The site on this DUF1858 domain-containing protein posed a mixed chemical problem. An extended strand offered backbone hydrogen bonds and hydrophobic side chains, while the neighboring helices and loops scattered acidic groups among nonpolar patches. A binder had to cover the greasy surfaces without stranding the charges. All structures and binding outcomes here were computed, and none was measured.

Target sequence: MEQIKIQKDILIEDLVERYPDAIPWLSERGIVCLACGEPAWGTLEELARKKGIENIDELVNQLSEYLTKVAKGEIAKTQKKPEDTIYLEIKPDDEKDNNKRS

Starting minibinder, 76 residues: QILRFKFTIKEYFELIDEKGNDEYIFFLYDKDGNDYLLIYIVYKDGRRRAYLYLRRRDGRRYIYRSDNVRLRWVKQ

Structure prediction before any mutation:
Amino acid sequence: MEQIKIQKDILIEDLVERYPDAIPWLSERGIVCLACGEPAWGTLEELARKKGIENIDELVNQLSEYLTKVAKGEIAKTQKKPEDTIYLEIKPDDEKDNNKRS
Amino acid sequence: QILRFKFTIKEYFELIDEKGNDEYIFFLYDKDGNDYLLIYIVYKDGRRRAYLYLRRRDGRRYIYRSDNVRLRWVKQ
């Protein structure tokens, strides 16, 4: 693994699946990949622009450097817990809104 | 209409938001192989909020949002 290079047109869902360490990094910079109440399943560039980021090319370069360092083991990160179970009970705010947002 | 889910964790992250609330981002799957993304926020006052995103294998997406949520994390 030599270098990770993130393209600004990567889909957010692909970014978070392939490079989950990007999520906290972007959040610290005001970019919430999993924005509350928004169907933000577009590209990194689209989401960053919505959040007022002017220099997207610089952002993706910095993200790429960060992810490369994480992959090399140069940055400590949160360890995942294997096989843990989550039980979730949820009463949705509005069932009609859930159906329309599919 | 309370929806109940049982997930296995693939990966998670814990973040502190701008106001000091705990935010959990869970990457989850169920017994049928469906993938889920759960954003679970624990506010300082004890309130909880969840955003649960489901992407079906056919590409359709569903979003559930609620302030009425109970989460139980069973660790191995």
């Amino acid at each position: 693994m030599e270098q990770i290079k993130i393209q600004k047109d990567i889909l957010i869902e692909d970014l978070v699946e392939r490079y989950p360490d990007a999520i906290p990094w972007l959040s610290e910079r005001g970019i919430v990949c999993l924005a509350c109440g928004e169907p933000a399943w577009g590209t990194l560039e689209e989401l960053a622009r919505k959040k007022g980021i002017e220099n997207i090319d610089e952002l993706v370069n910095q993200l790429s450097e960060y992810l490369t360092k994480v992959a090399k083991g140069e940055i400590a990160k949160t360890q995942k817990k294997p096989e843990d179970t989550i039980y979730l009970e949820i009463k949705p705010d509005d069932e009609k809104d859930n159906n329309k947002r599919s | 209409q309370i929806l109940r889910f049982k997930f296995t964790i693939k990966e998670y992250f814990e973040l502190i938001d701008e106001k000091g609330n705990d935010e959990y981002i869970f990457f989850l799957y169920d017994k049928d192989g469906n993938d889920y993304l759960l954003i679970y926020i624990v506010y300082k006052d004890g309130r909880r909020r969840a955003y649960l995103y489901l992407r079906r294998r056919d590409g359709r997406r569903y979003i559930y949002r609620s302030d009425n949520v109970r989460l139980r994390w069973v660790k191995q």

The starting design, the first lead, paired its first and sixth strands with the target's strand. Residues below belong to the binder unless assigned to the target.

## Variant 1: positions 4 and 5

As far as predicted binding went, alanine in place of Arg4 with tyrosine in place of Phe5 was neutral. Alanine gave up a first-strand salt bridge to target Glu89, while tyrosine preserved the packing against target Leu88 and Ile90. The bridge seemed dispensable, although new contacts elsewhere may have compensated.

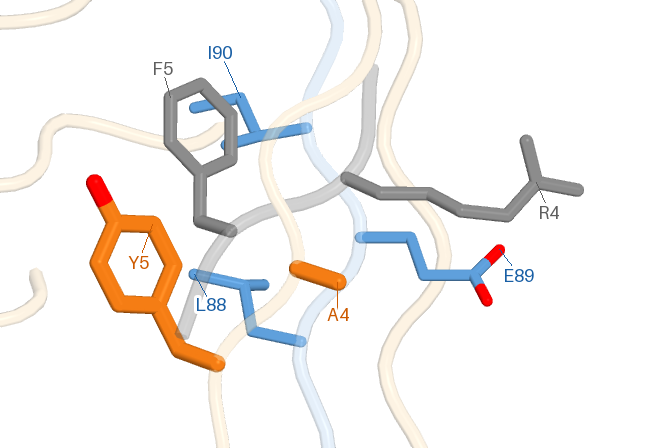
Tyrosine at 5 and alanine at 4 near target Leu88, Glu89 and Ile90, with old side chains gray, new ones orange and target residues blue. Dashes in these pictures mark polar contacts in a single prediction; a bond that most other predictions lack is treated as absent in the text.

## Variant 2: positions 3 and 4

Tryptophan in place of Leu3 and aspartate in place of Arg4 yielded a binder predicted to match the current lead. Position 3 kept its backbone bond to target Ile90 but lost its packing, and aspartate put a like charge beside target Glu89. Both looked unfavorable, so this end of the strand appeared forgiving.

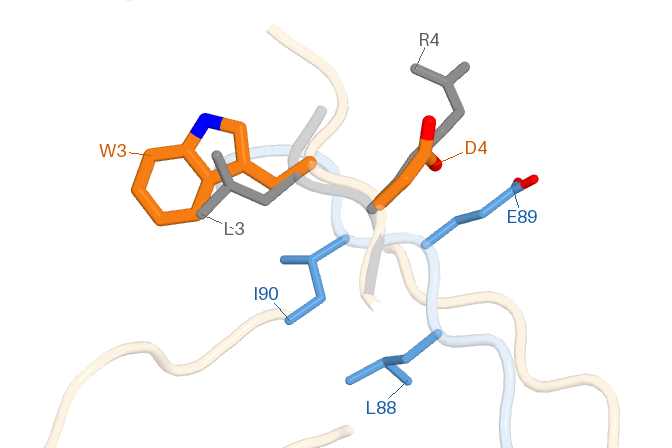
Tryptophan at 3 and aspartate at 4 near target Leu88 to Ile90, with the old binder superimposed on the new pose.

## Variant 3: positions 25 and 73

In a word, the prediction for alanine in place of Ile25 and arginine in place of Trp73 was neutral. Alanine only grazed target Ile23. On the sixth strand, arginine still lay against target Asp84 and Ile86, replacing a hydrogen bond to that aspartate with a salt bridge.

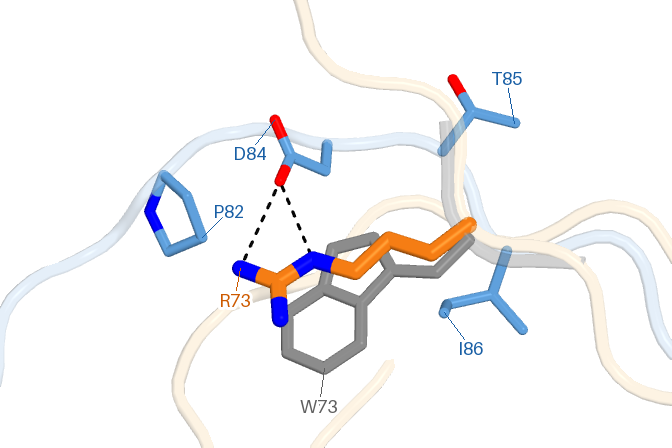
Arginine at 73 near target Asp84 and Ile86, with the old binder superimposed on the new pose.

## Variant 4: positions 11 and 52

With methionine in place of Glu11 and isoleucine in place of Leu52, computed affinity came out behind the current lead. Glu11 had lacked a steady partner, whereas Leu52, on the fourth strand, had rested against target Leu88. The variant could not be placed reliably, leaving the cause open.

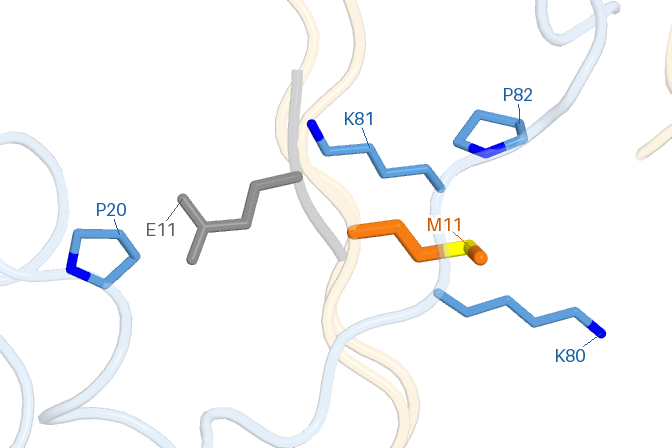
Methionine at 11, shown with target Pro20, Lys80, Lys81 and Pro82.

## Variant 5: positions 49 and 68

Per the model, lysines in place of Arg49 and Asn68 probably left recognition intact. Position 49 lost its salt bridge to target Asp93. Position 68 still touched target Lys91 and kept their backbone hydrogen bond, a kind of link that many side chains can support.

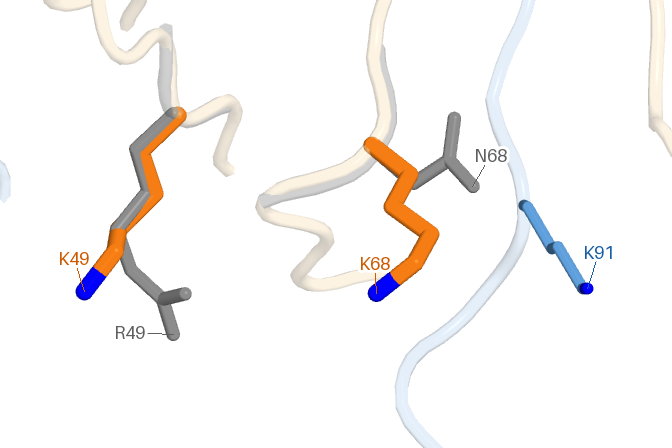
Lysines at 68 and 49 with target Lys91, the old binder superimposed on the new pose.

## Variant 6: positions 27 and 39

For modelled binding, leucine in place of Phe27 with valine in place of Ile39 was neutral. On the second strand, leucine reached target Pro20, where phenylalanine had made no lasting contact. On the third, valine still met target Leu34. Both positions stayed hydrophobic, matching these partners.

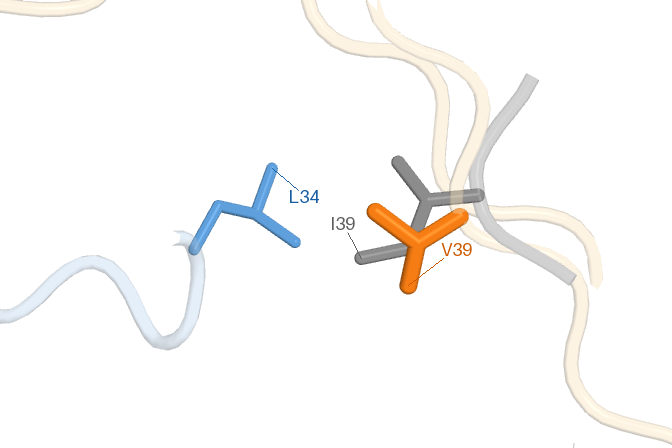
Valine at 39 beside target Leu34.

## Variant 7: positions 61 and 66

As far as predicted binding went, valine in place of Arg61 with alanine in place of Ser66 made little difference. Position 61, on the fifth strand, was scarcely engaged either way. Alanine stayed against target Ile90 but, lacking a hydroxyl, lost the hydrogen bond to the backbone of target Lys91.

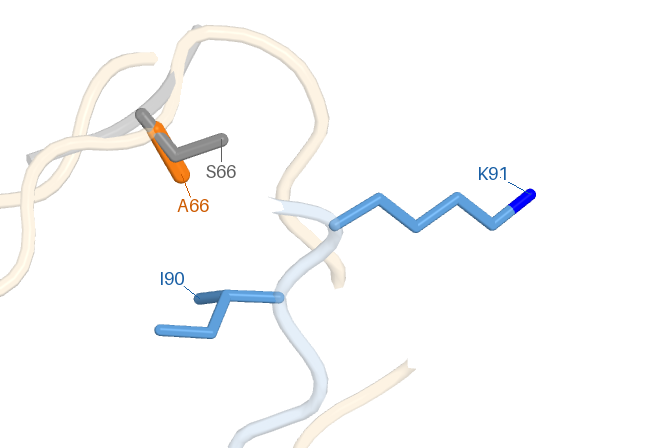
Alanine at 66 near target Ile90 and Lys91, with the old binder superimposed on the new pose.

## Variant 8: positions 11 and 37

Aspartate in place of Glu11 and histidine in place of Leu37 yielded a far tighter predicted binder, which became the current lead. Neither old residue had held a steady contact. Aspartate now formed a salt bridge with target Lys77, while the third-strand histidine settled against target Glu17 and Pro20 and hydrogen-bonded to the backbone of target Val16. Histidine's ring can both pack and hydrogen-bond, unlike leucine's side chain, but either mutation could have driven the gain.

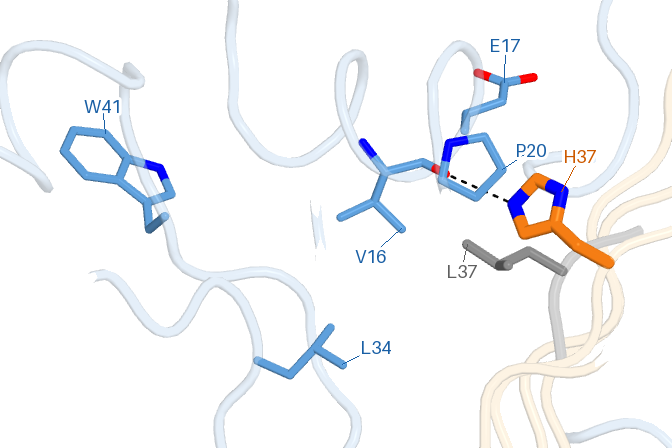
Histidine at 37 among target Val16, Glu17, Pro20 and Leu34.

## Variant 9: positions 65 and 66

Summed up briefly, the prediction for isoleucine in place of Arg65 and asparagine in place of Ser66 was far worse. The old residues had tied the fifth strand to the backbone of target Asp93 and Lys91. No trustworthy arrangement emerged for the variant, so disruption of those bonds remained a conjecture.

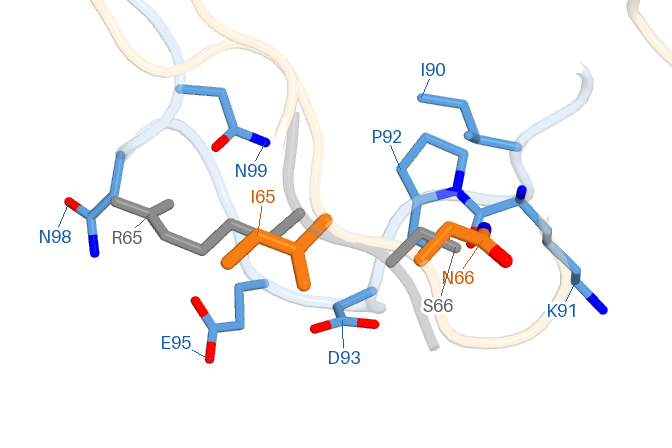
Isoleucine at 65 and asparagine at 66 near target Ile90 to Asp93, with the variant superimposed on the earlier pose.

## Variant 10: positions 4 and 53

With valine in place of Arg4 and arginine in place of Tyr53, expected affinity fell far behind the current lead. Valine lost the salt bridge to target Glu89. Position 53, on the fourth strand, traded packing against target Glu17 for a bridge to target Glu38, and His37 lost its hydrogen bond. Earlier tolerance at position 4 cast suspicion on removing the tyrosine.

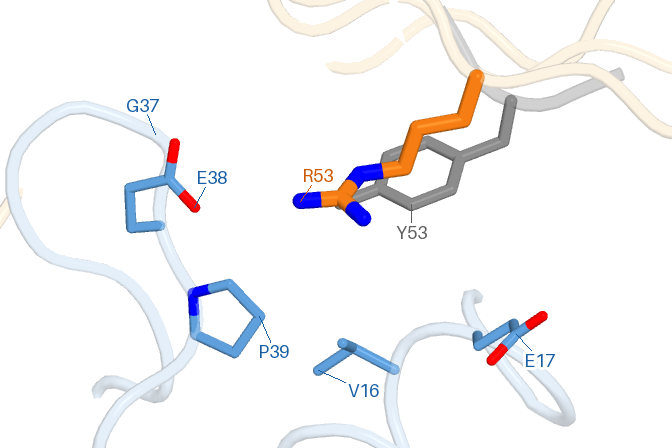
Arginine at 53 near target Glu17, Glu38 and Pro39.

## Variant 11: positions 11 and 39

Per the model, arginine in place of Asp11 and threonine in place of Ile39 probably enhanced recognition. Both joined His37 in the current lead. The charge reversal switched position 11's salt bridge from target Lys77 to target Asp21, and Phe13 and Leu15 gained contacts with the helix bearing that aspartate. Threonine largely withdrew from target Leu34. Better engagement of the helix plausibly outweighed that loss, though neither mutation was tested alone.

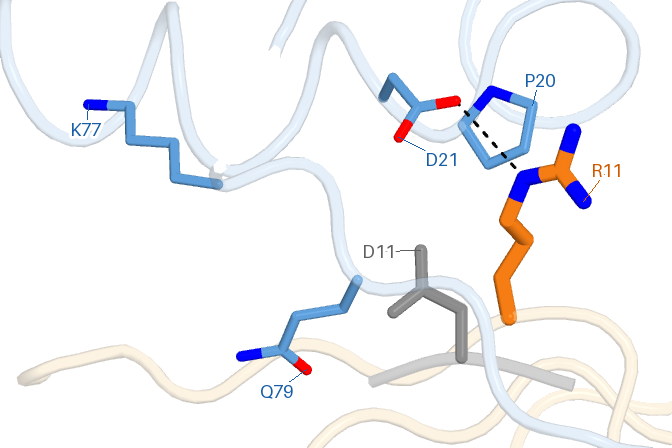
Arginine at 11 with target Pro20, Asp21 and Lys77.

## Variant 12: positions 6 and 53

For computed binding, arginine in place of Lys6 with tryptophan in place of Tyr53 was strongly detrimental. Arginine gained a hydrogen bond to target Tyr87 but left target Thr85. Tryptophan still covered target Pro39 but lost the hydrogen bond that Tyr53 made to target Glu13 in the current lead, perhaps because its bulkier ring could not present a donor in the same place.

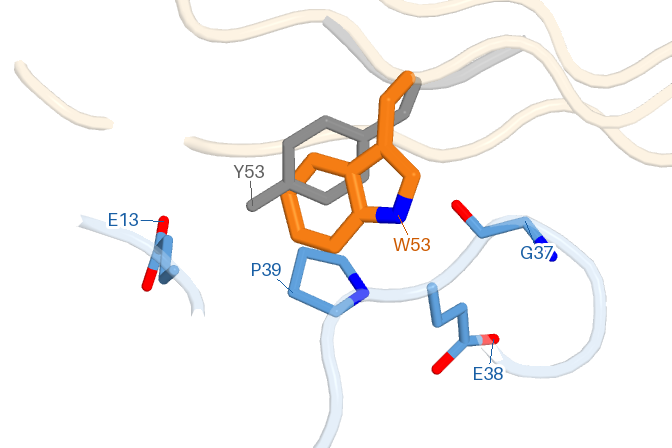
Tryptophan at 53 near target Glu13, Glu38 and Pro39.

## Variant 13: positions 6 and 68

As far as predicted binding went, arginine in place of Lys6 with glutamate in place of Asn68 was neutral. Arginine again bonded to target Tyr87, and glutamate preserved the contacts with target Lys91. Tolerance of Arg6 here pointed toward tryptophan as the previous variant's problem.

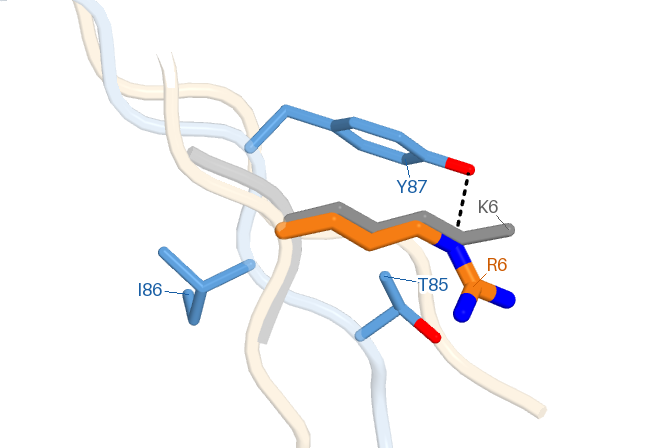
Arginine at 6 beside target Thr85, Ile86 and Tyr87.

## Variant 14: positions 61 and 65

Lysine in place of Arg61 and isoleucine in place of Arg65 yielded a much looser predicted binder. In the current lead, these arginines formed salt bridges with target Glu13 and Glu38, respectively. Both bridges vanished, although the backbone bond to target Asp93 survived. Lysine kept the charge but apparently lacked arginine's reach or geometry.

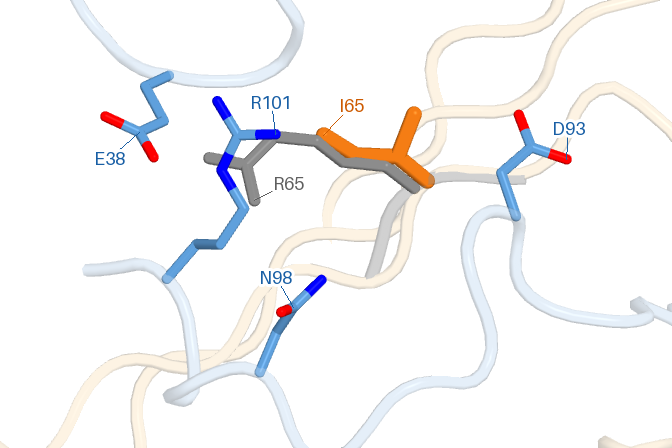
Isoleucine at 65 near target Glu38 and Asp93.

## Variant 15: positions 7 and 53

Put briefly, the forecast for leucine in place of Phe7 and tryptophan in place of Tyr53 was much worse. Leucine maintained the first strand's backbone pairing but no longer covered target Ile86 and Leu88. Tryptophan again forfeited the bond to target Glu13, so both mutations were suspects.

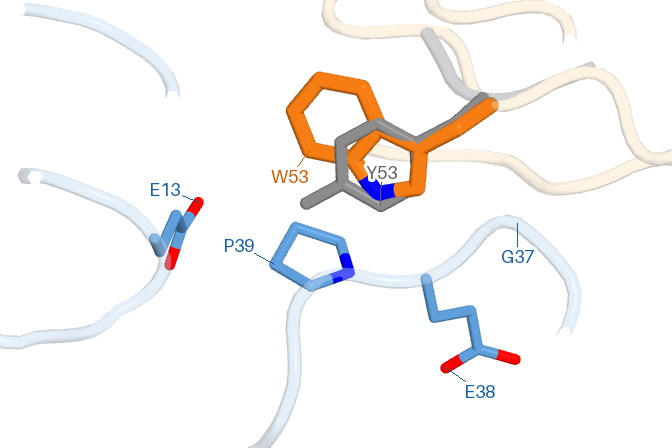
Tryptophan at 53 with target Glu13, Gly37, Glu38 and Pro39.

## Variant 16: positions 6 and 7

With arginine in place of Lys6 and leucine in place of Phe7, modelled affinity came out far behind the current lead. Arginine bonded to target Tyr87 as before, and leucine again lost the packing against target Ile86 and Leu88. Since Arg6 had once been tolerated, the smaller side chain at 7 was the likelier cause.

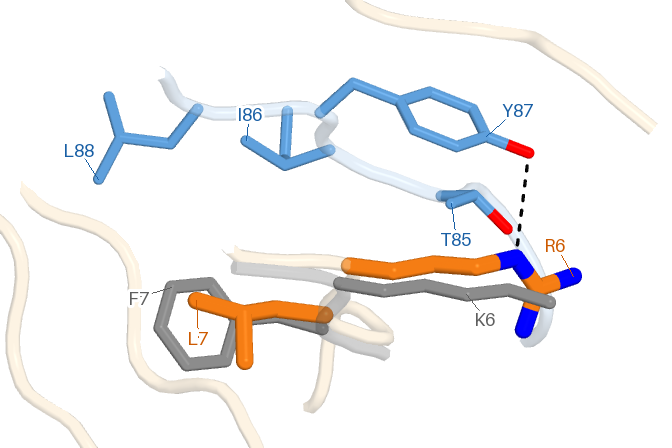
Leucine at 7 and arginine at 6 along target Thr85 to Leu88.

## Variant 17: positions 9 and 74

Per the model, valine in place of Ile9 and leucine in place of Val74 probably impaired recognition. Both kept their backbone bonds and packing partners, target Asp84 and Ile86 for position 9 and target Tyr87 for 74. These local contacts did not explain the decline, though others slipped, including Leu28 against target Ile86.

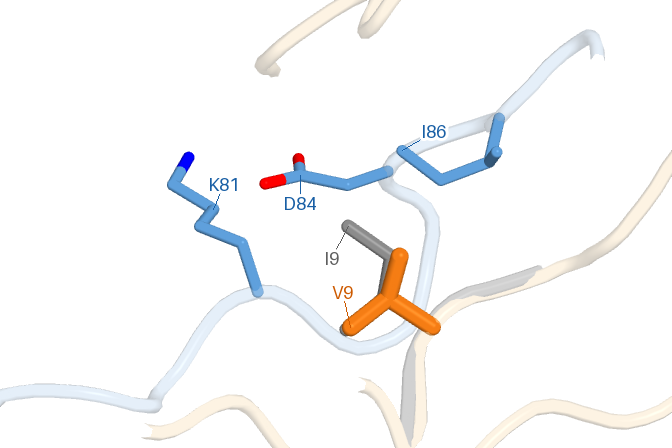
Valine at 9 near target Lys81, Asp84 and Ile86.

## The resulting design

Variant 11 was the best overall, predicted to bind far better than the start. It carried arginine in place of Glu11, histidine in place of Leu37 and threonine in place of Ile39.

Final sequence: QILRFKFTIKRYFELIDEKGNDEYIFFLYDKDGNDYHLTYIVYKDGRRRAYLYLRRRDGRRYIYRSDNVRLRWVKQ

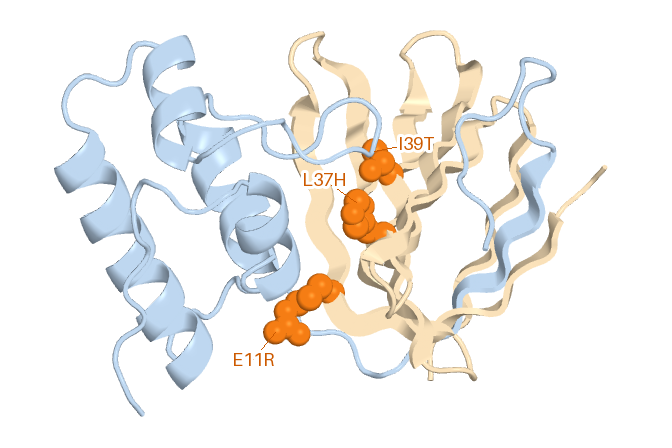
The final complex, with the target pale blue, the binder pale orange, and Arg11, His37 and Thr39 as orange spheres.

The predictions favored a binder whose first and sixth strands paired with the target's strand, with Phe5, Phe7 and Ile9 covering the hydrophobic row of target Ile86, Leu88 and Ile90. Beyond that strand, they favored histidine at 37, finally resting against target Leu34, and partners for the target's acids: Arg11 for target Asp21, Tyr53 and Arg61 for target Glu13, and Arg65 for target Glu38.

Positions 4, 6 and 68 each accepted changes in some combinations. The predictions argued against shrinking Phe7, putting arginine or tryptophan at 53, or removing the arginines at 61 and 65 together, and even the conservative pair at 9 and 74 fared worse. Because every variant carried two mutations, these single-position preferences remained inferences.